User: What surface of Peptidase M15 does this binder cover?
Target: MNLSPHFTFEELTASELAARQGIDNKPTDVKVINHLKFLAKNLEDVRECLGSPIHINSAYRCLMVNALLGSKPTSAHVKGLAADFVCPGFGSPKEIVKRLSSSNVAYDQLILEFDRWVHIGFSEEGYVPRKQTLIIDKQGTRQFK
Starting binder: QLFAFLMSYLLKSKSEALKKLRKEFNYLVESYDDDLDLSPKKNKKMAKILDKFDKKAEKAVKREEDGGEDSEDDQ

Structure prediction before any mutation:
Amino acid sequence: MNLSPHFTFEELTASELAARQGIDNKPTDVKVINHLKFLAKNLEDVRECLGSPIHINSAYRCLMVNALLGSKPTSAHVKGLAADFVCPGFGSPKEIVKRLSSSNVAYDQLILEFDRWVHIGFSEEGYVPRKQTLIIDKQGTRQFK
Amino acid sequence: QLFAFLMSYLLKSKSEALKKLRKEFNYLVESYDDDLDLSPKKNKKMAKILDKFDKKAEKAVKREEDGGEDSEDDQ
């Protein structure tokens, strides 16, 4: 099911962890489904900014998958408001973060993770996004400059 | 960087070996907890896992460039 021109419900709810564990990672909560529609719309802005197809590594995590990871239940992935991705047609994850951090894309959180993928999170409607831009790697967490 | 090139190659390939590596990378990405207060030990462990993944992916891509796997997924 297409949530937007380039993003489907299936790819935003695909989970390798869920598949290996026999967990159904498809949300039924209307609020989460509406968040995934909003996520897809924002990811179209990201795709337009980068000028190349985005490959989604991970996005929505149901509470069971999230609990197996030991993550907080307040994670943007649980809300259907975050995605982890690469865009090799544009460039490296570092180049992606540089481009998006200087753009008008209204992300709440943007993280360069281990120089290998990008995490992007969006605010719910009615909230002002932080435009928080970070690096996470073996050194820890720090601001992206 | 080298990883961006490797990822582009992995995403385009029909090879079973490279398809498996794509799924493994997705699993590693999903498995990392984005919680900002994670311990340095956990982050160092993930960095080592990702370094090992990079070496495996580089070998697999070089094998594909040197002659490649002849079998096809749609057979």
């Amino acid at each position: 099911m297409n949530l937007s021109p380039h993003f489907t419900f299936e790819e935003l709810t695909a989970s390798e962890l869920a598949a290996r564990q026999g967990i159904d990672n498809k949300p039924t909560d209307v609020k989460v489904i509406n968040h995934l529609k909003f996520l897809a719309k924002n990811l179209e802005d990201v795709r337009e900014c980068l000028g190349s197809p985005i490959h989604i590594n991970s996005a929505y995590r149901c509470l069971m998958v999230n609990a197996l990871l030991g993550s907080k239940p307040t994670s943007a992935h649980v809300k259907g408001l975050a995605a982890d991705f690469v865009c090799p047609g544009f460039g490296s994850p570092k180049e992606i973060v540089k481009r998006l951090s200087s753009s008008n894309v209204a992300y709440d959180q943007l993280i360069l993770e281990f120089d290998r993928w990008v995490h992007i999170g969006f605010s719910e409607e009615g909230y002002v996004p932080r435009k928080q831009t970070l690096i996470i790697d073996k050194q820890g967490t720090r601001q992206f400059k | 960087q080298l990883f961006a090139f490797l990822m582009s190659y992995l995403l385009k390939s029909k090879s079973e070996a490279l398809k498996k590596l794509r799924k493994e990378f997705n699993y590693l990405v999903e498995s990392y907890d984005d919680d900002l207060d994670l311990s340095p030990k956990k982050n160092k462990k993930m960095a080592k896992i990702l370094d090992k993944f990079d070496k495996k992916a580089e070998k697999a891509v070089k094998r594909e460039e040197d002659g490649g796997e002849d079998s096809e997924d749609d057979q």

Model: It lies across the target's strands around N57, D84 and W117, reaching E16 and L17 on a nearby helix and the loops bearing P88 and F114. The binder meets them with three helices and the loop between its second and third. All structures and binding outcomes here are computer predictions, not measurements. Each candidate is compared with the reference, the best design so far.

User: Judge E24L+K42R: does binding to the target drop?

Model: Yes, predicted binding drops sharply, and the candidate has no reliable placement. In the reference, binder E24 in helix 2 only grazes target R20, and binder K42 in helix 3 grazes target L69. Such faint contacts don't explain the loss.

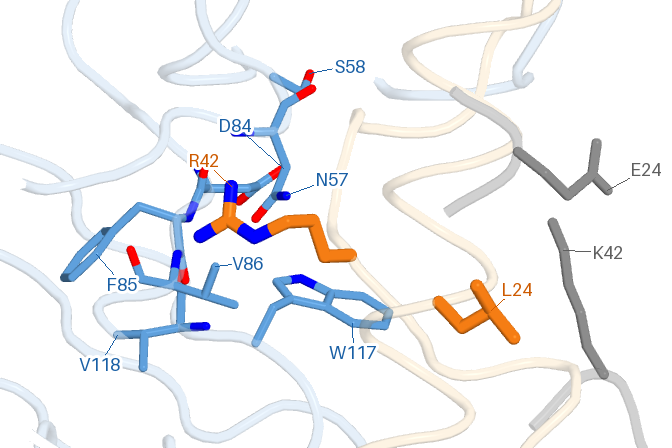
E24L+K42R overlaid on the reference pose near target N57, D84 and W117, with old side chains gray, new ones orange and target residues blue. Each close-up shows one of several predicted models, with close polar atoms joined by dashes; only those that persist from model to model count as bonds in the text.

User: How would V29R+E30I+Y32N change the interaction?

Model: It is predicted to weaken it greatly. Binder R29 in helix 2 gains a salt bridge to target D84, but neighbouring I30 cannot make glutamate's hydrogen bonds to target S15 and the E16 and L17 backbone. In the loop, binder N32 gives up tyrosine's packing against target F114, W117 and I136. These losses probably outweigh the new charge pair.

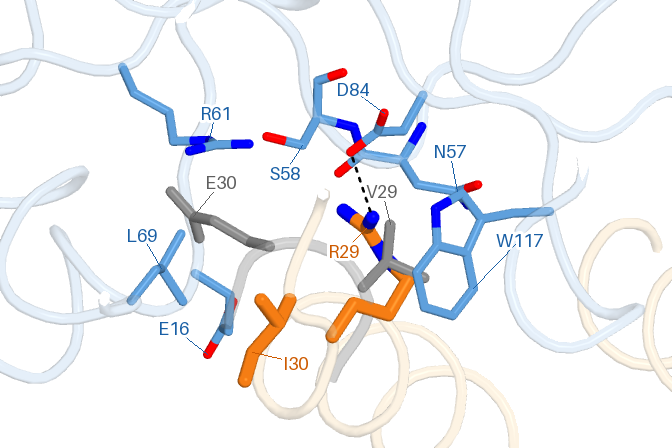
V29R and E30I near target E16, N57, D84 and W117.

User: True or false: F25E+D34Q+M46F makes a weaker binder.

Model: True, it is predicted to be weaker. Binder Q34 keeps the hydrogen bonds to target H77 and H119, and binder F46 in helix 3 adds contact with target W117. However, binder F25 in helix 2 rests against target N57, R116 and W117, whereas E25 holds no lasting contact. Losing that ring is the likeliest cost.

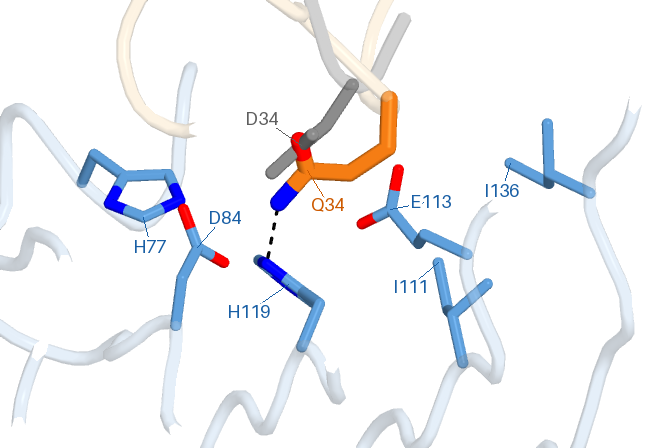
D34Q among target H77, D84, E113 and H119.

User: After L11A+E30D+D51W, how well does it bind?

Model: Probably far less well, and the model cannot place it with confidence. Alanine shrinks binder L11, which meets target H55 and P88 from helix 1. Aspartate shortens binder E30, and tryptophan removes binder D51's salt bridge from helix 3 to target R116. Their effects can't be separated here.

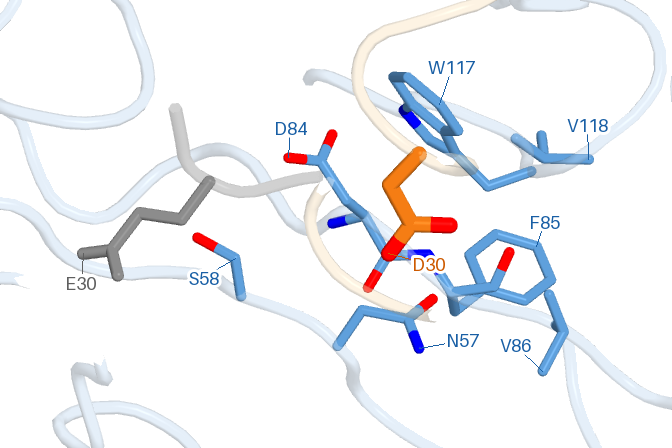
E30D overlaid on the reference pose near target N57, S58 and D84.

User: Might L11Y+L50E be expected to bind more poorly?

Model: Yes, much poorer binding is expected. Binder Y11 keeps leucine's contacts and adds a hydrogen bond to target N57. Binder E50 in helix 3 forms a salt bridge with target R116 but abandons leucine's contact with target F114 and W117. That aromatic patch seems to prefer a nonpolar partner.

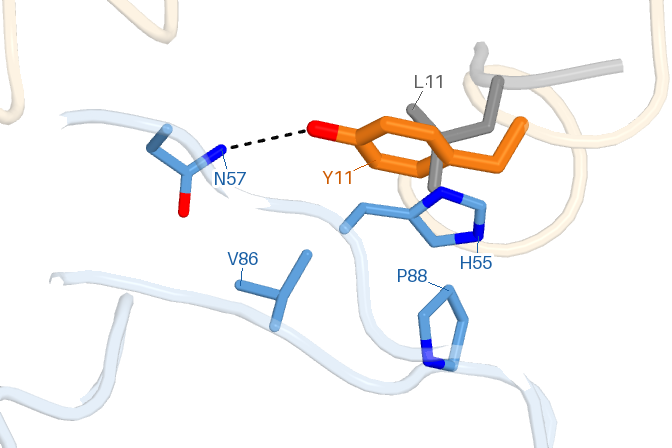
L11Y beside target H55, N57, V86 and P88.

User: Give a verdict on Y32F+D54Q: tighter, looser or the same?

Model: Much looser, by prediction, with no dependable binding position. Binder Y32, against target F114 and W117, loses only its hydroxyl. Binder D54 in helix 3 loses the charge that pairs with target R116, which may matter more.

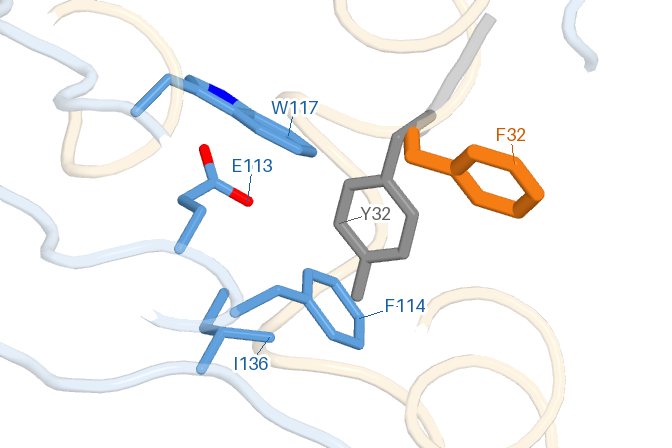
Y32F overlaid on the reference pose by target E113, F114, W117 and I136.

User: Judge E30L+D35Q+L36K: does binding drop?

Model: Yes, it falls steeply in the model. Binder L30 still sits against target S15, E16 and L17 but makes no hydrogen bonds, so filling that polar site seems insufficient. In the binder's loop, Q35 loses the salt bridge to target K72, and K36 loses leucine's contact with target L134.

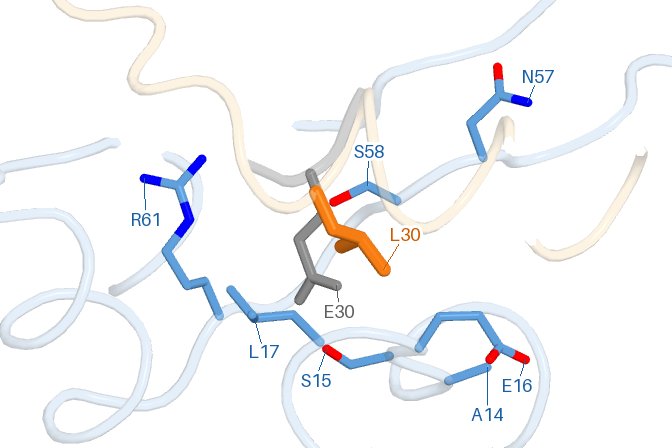
E30L near target S15, E16, L17 and S58.

User: How would K23R+D33P change the interaction?

Model: It should weaken it severely, and the modelled placement is uncertain. Binder K23 in helix 2 lies against target E16, and arginine keeps its charge. Proline removes binder D33's hydrogen bond to target S71 and stiffens the loop. The contacts don't show which edit is responsible.

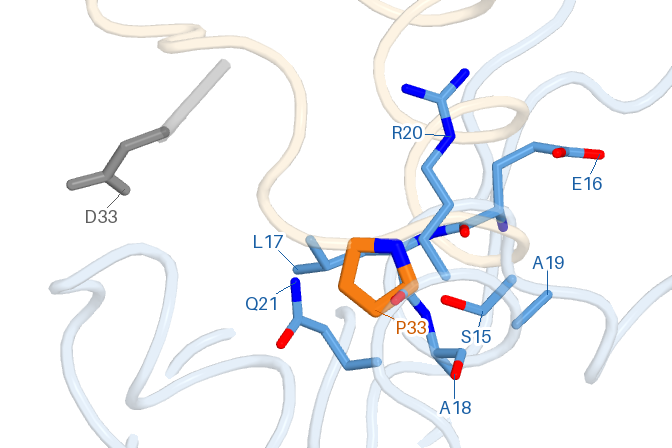
D33P overlaid on the reference pose, with target S15 through Q21.

User: True or false: F3H+E24R+D34T makes a weaker binder.

Model: False; predicted binding hardly shifts, so the reference stays. Binder H3 in helix 1 touches target R116 as phenylalanine does, while R24 loses only a faint contact. Binder T34 gives up hydrogen bonds to target H77 and H119 but also removes a negative charge near target D84 and E113. Those effects may cancel.

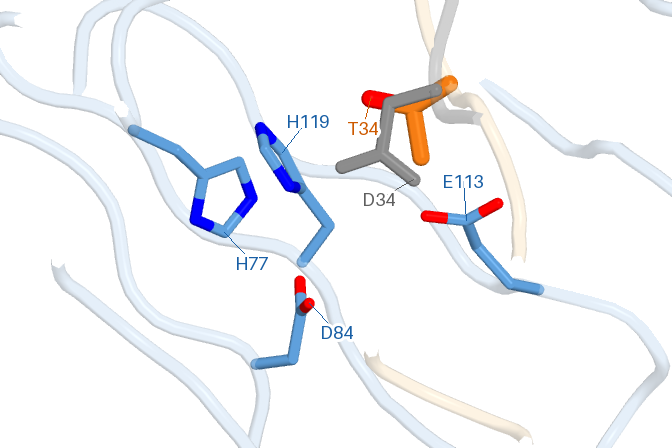
D34T among target H77, D84, E113 and H119.

User: After K23H+V29F+Y32M, how well does it bind?

Model: Probably much less well. Binder H23 hydrogen-bonds to target E16, and F29 keeps valine's partners, but binder M32 retains only target W117 from tyrosine's broad contact. Binder F25 also slips off target N57 and R116, perhaps crowded by the ring one helical turn away.

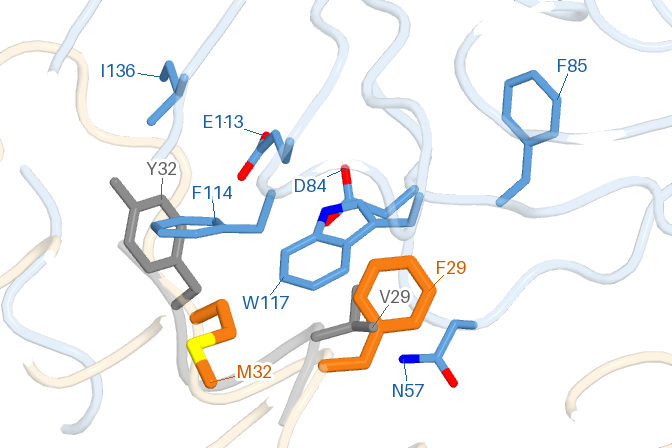
V29F and Y32M near target N57, D84, F114 and W117.

User: Might V29I+Y32R+A47R be expected to bind more poorly?

Model: Yes, far poorer binding is expected, with no trustworthy complex to inspect. Isoleucine enlarges binder V29 beside target W117, and arginine displaces the aromatic ring of binder Y32. Binder A47 in helix 3 sits against target F114 and K138, where arginine could bring both crowding and repulsion.

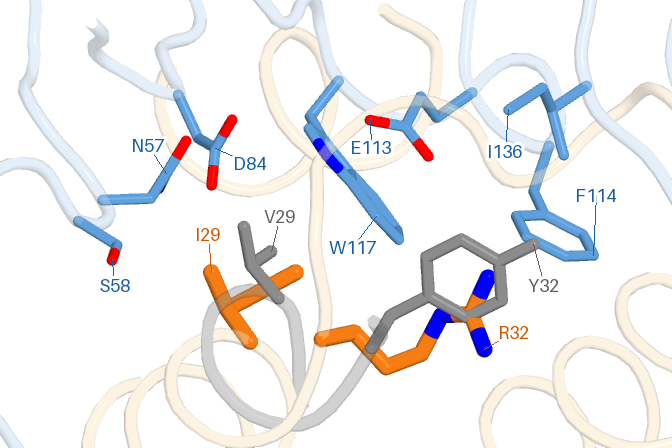
Y32R and V29I overlaid on the reference pose near target D84, F114 and W117.

User: What is the verdict on A4N+R22Y: tighter, looser or the same?

Model: Tighter, the model predicts. In helix 1, binder A4 only brushes the target, whereas N4 hydrogen-bonds to the backbone of target P88 and nestles against G91. In helix 2, binder R22 has no lasting partner, whereas Y22 hydrogen-bonds to target N57. Either or both may help by putting an underused position to work. This candidate becomes the reference.

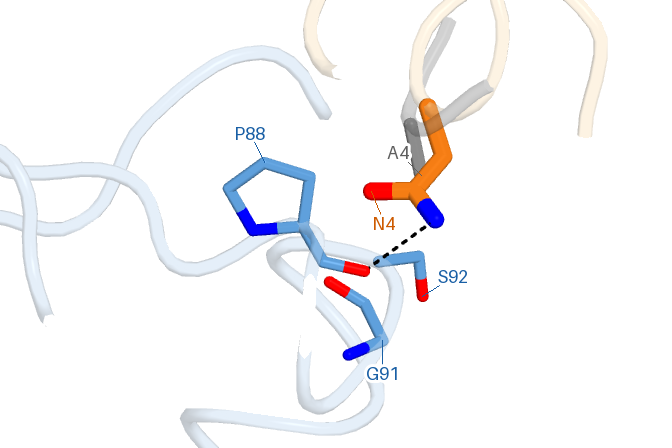
A4N beside target P88, G91 and S92.

User: Judge V29W+D34Y+M46V: does binding drop?

Model: Yes, the computed drop is large, and no convincing placement emerges. Bulky rings replace binder V29, against target D84 and W117, and binder D34, beside target H119. Valine shortens binder M46, which reaches target F114. Crowding is plausible, though unconfirmed.

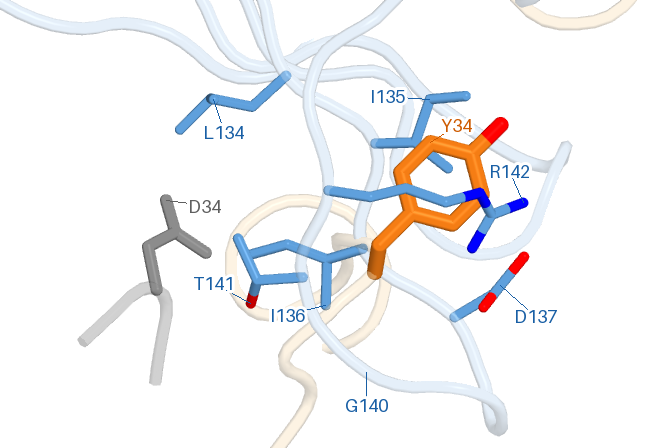
D34Y overlaid on the reference pose near target L134, I136 and T141.

User: How would E30D+D35G+K42Q change the interaction?

Model: It likely wouldn't change it, so the reference stays. Binder D30 keeps glutamate's hydrogen bonds, adds one to target S58 and forms a salt bridge with target R61. Binder G35 loses contact with target K72, possibly offsetting that, and position 42 stays unengaged. The shorter acid appears to fit, which makes L11A or D51W more suspect in the earlier E30D candidate.

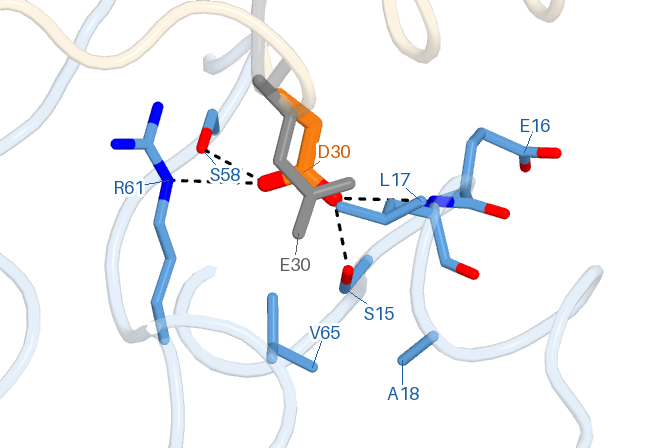
E30D among target S15, L17, S58 and R61.

User: True or false: E30D+Y32F+D35G makes a weaker binder.

Model: False; modelled binding is about level, and the reference is unchanged. Binder D30 again pairs with target R61, and G35 again lets go of target K72. Binder F32 keeps tyrosine's contacts with target E113, F114, W117 and I136, so the hydroxyl looks dispensable. That points toward D54Q in the earlier Y32F candidate, although the backgrounds differ.

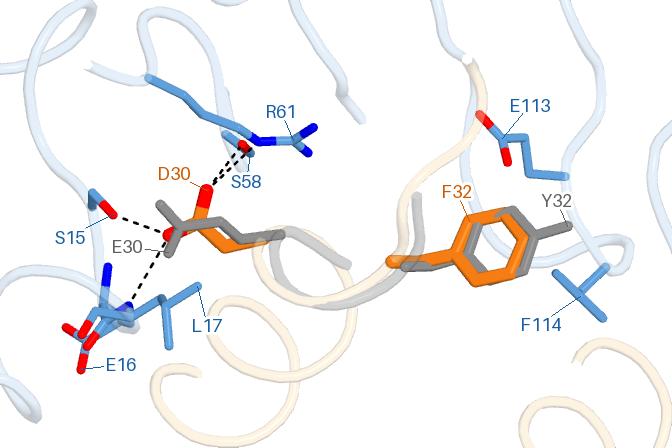
E30D and Y32F near target S15, R61, E113 and F114.

User: After M7I+K23E+V29F, how well does it bind?

Model: Probably far worse. Binder I7 in helix 1 scarcely reaches target V86, which methionine contacts, and binder E23 puts a like charge beside target E16. Binder F29 keeps valine's contacts, but F25 comes away from target N57, R116 and W117. F25 loses contacts in both V29F candidates, which strengthens the case for crowding.

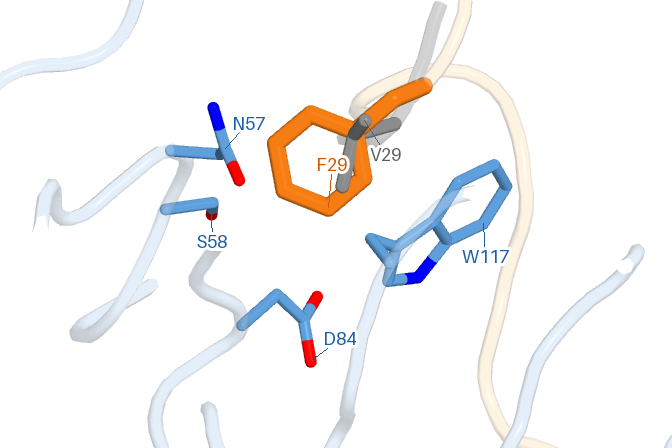
V29F against target N57, S58, D84 and W117.

User: Might Q1D+E30D+D33P be expected to bind more poorly?

Model: No; it should bind better, and it becomes the reference. Binder D1 just skims target S92, where glutamine has no lasting contact, and D30 again engages target S58 and R61. Binder P33 trades the hydrogen bond to target S71 for contact with L69, while binder D34 moves clear of the acidic target D84 and E113. A reshaped loop may be helping, though no edit is isolated. Proline is evidently acceptable here, so its earlier poor showing may reflect K23R or the different background.

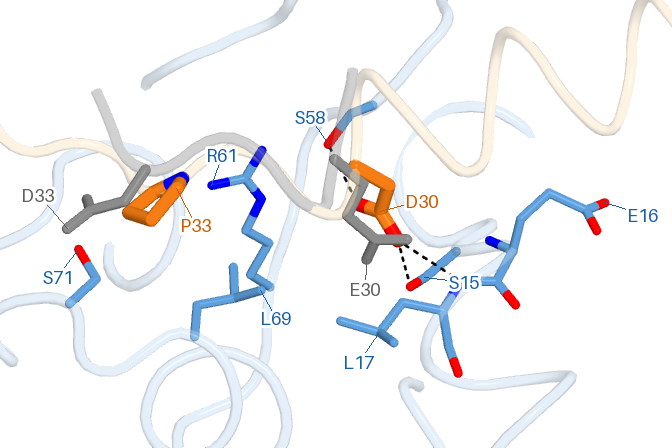
E30D and D33P near target S15, R61, L69 and S71.

User: Which design is best overall?

Model: This last reference, carrying Q1D+A4N+R22Y+E30D+D33P. It has a confidently modelled interface and is predicted to bind better than the start.
Final binder: DLFNFLMSYLLKSKSEALKKLYKEFNYLVDSYPDDLDLSPKKNKKMAKILDKFDKKAEKAVKREEDGGEDSEDDQ

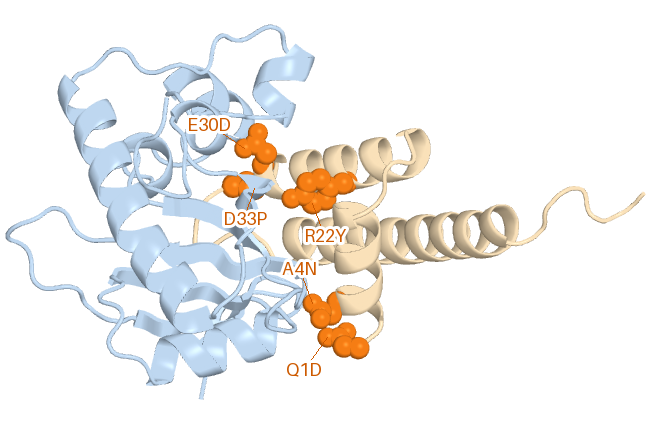
The final complex, with the target pale blue, the binder pale orange and side chains that differ from the start as orange spheres.

User: What does this target want from a binder?

Model: The predictions favor nonpolar cover over target F114 and W117, supplied by binder F25, a compact V29, an aromatic ring at 32, M46, A47 and L50. They favor an acid at binder 30 that hydrogen-bonds to target S15 and the E16 and L17 backbone, with aspartate also reaching R61, and acids at binder 51 and 54 facing target R116. At the edges, the best design uses N4 to bond with the target's P88 backbone, Y22 to bond with target N57, and P33 against target L69.

They disfavor larger residues at binder 29, nonpolar ones at 30, loss of the ring at 32, and acids at 23, 25 or 50. Every candidate combines edits, so these preferences are inferred, but new salt bridges repeatedly fail to rescue designs that lose contact with the target's aromatic patch.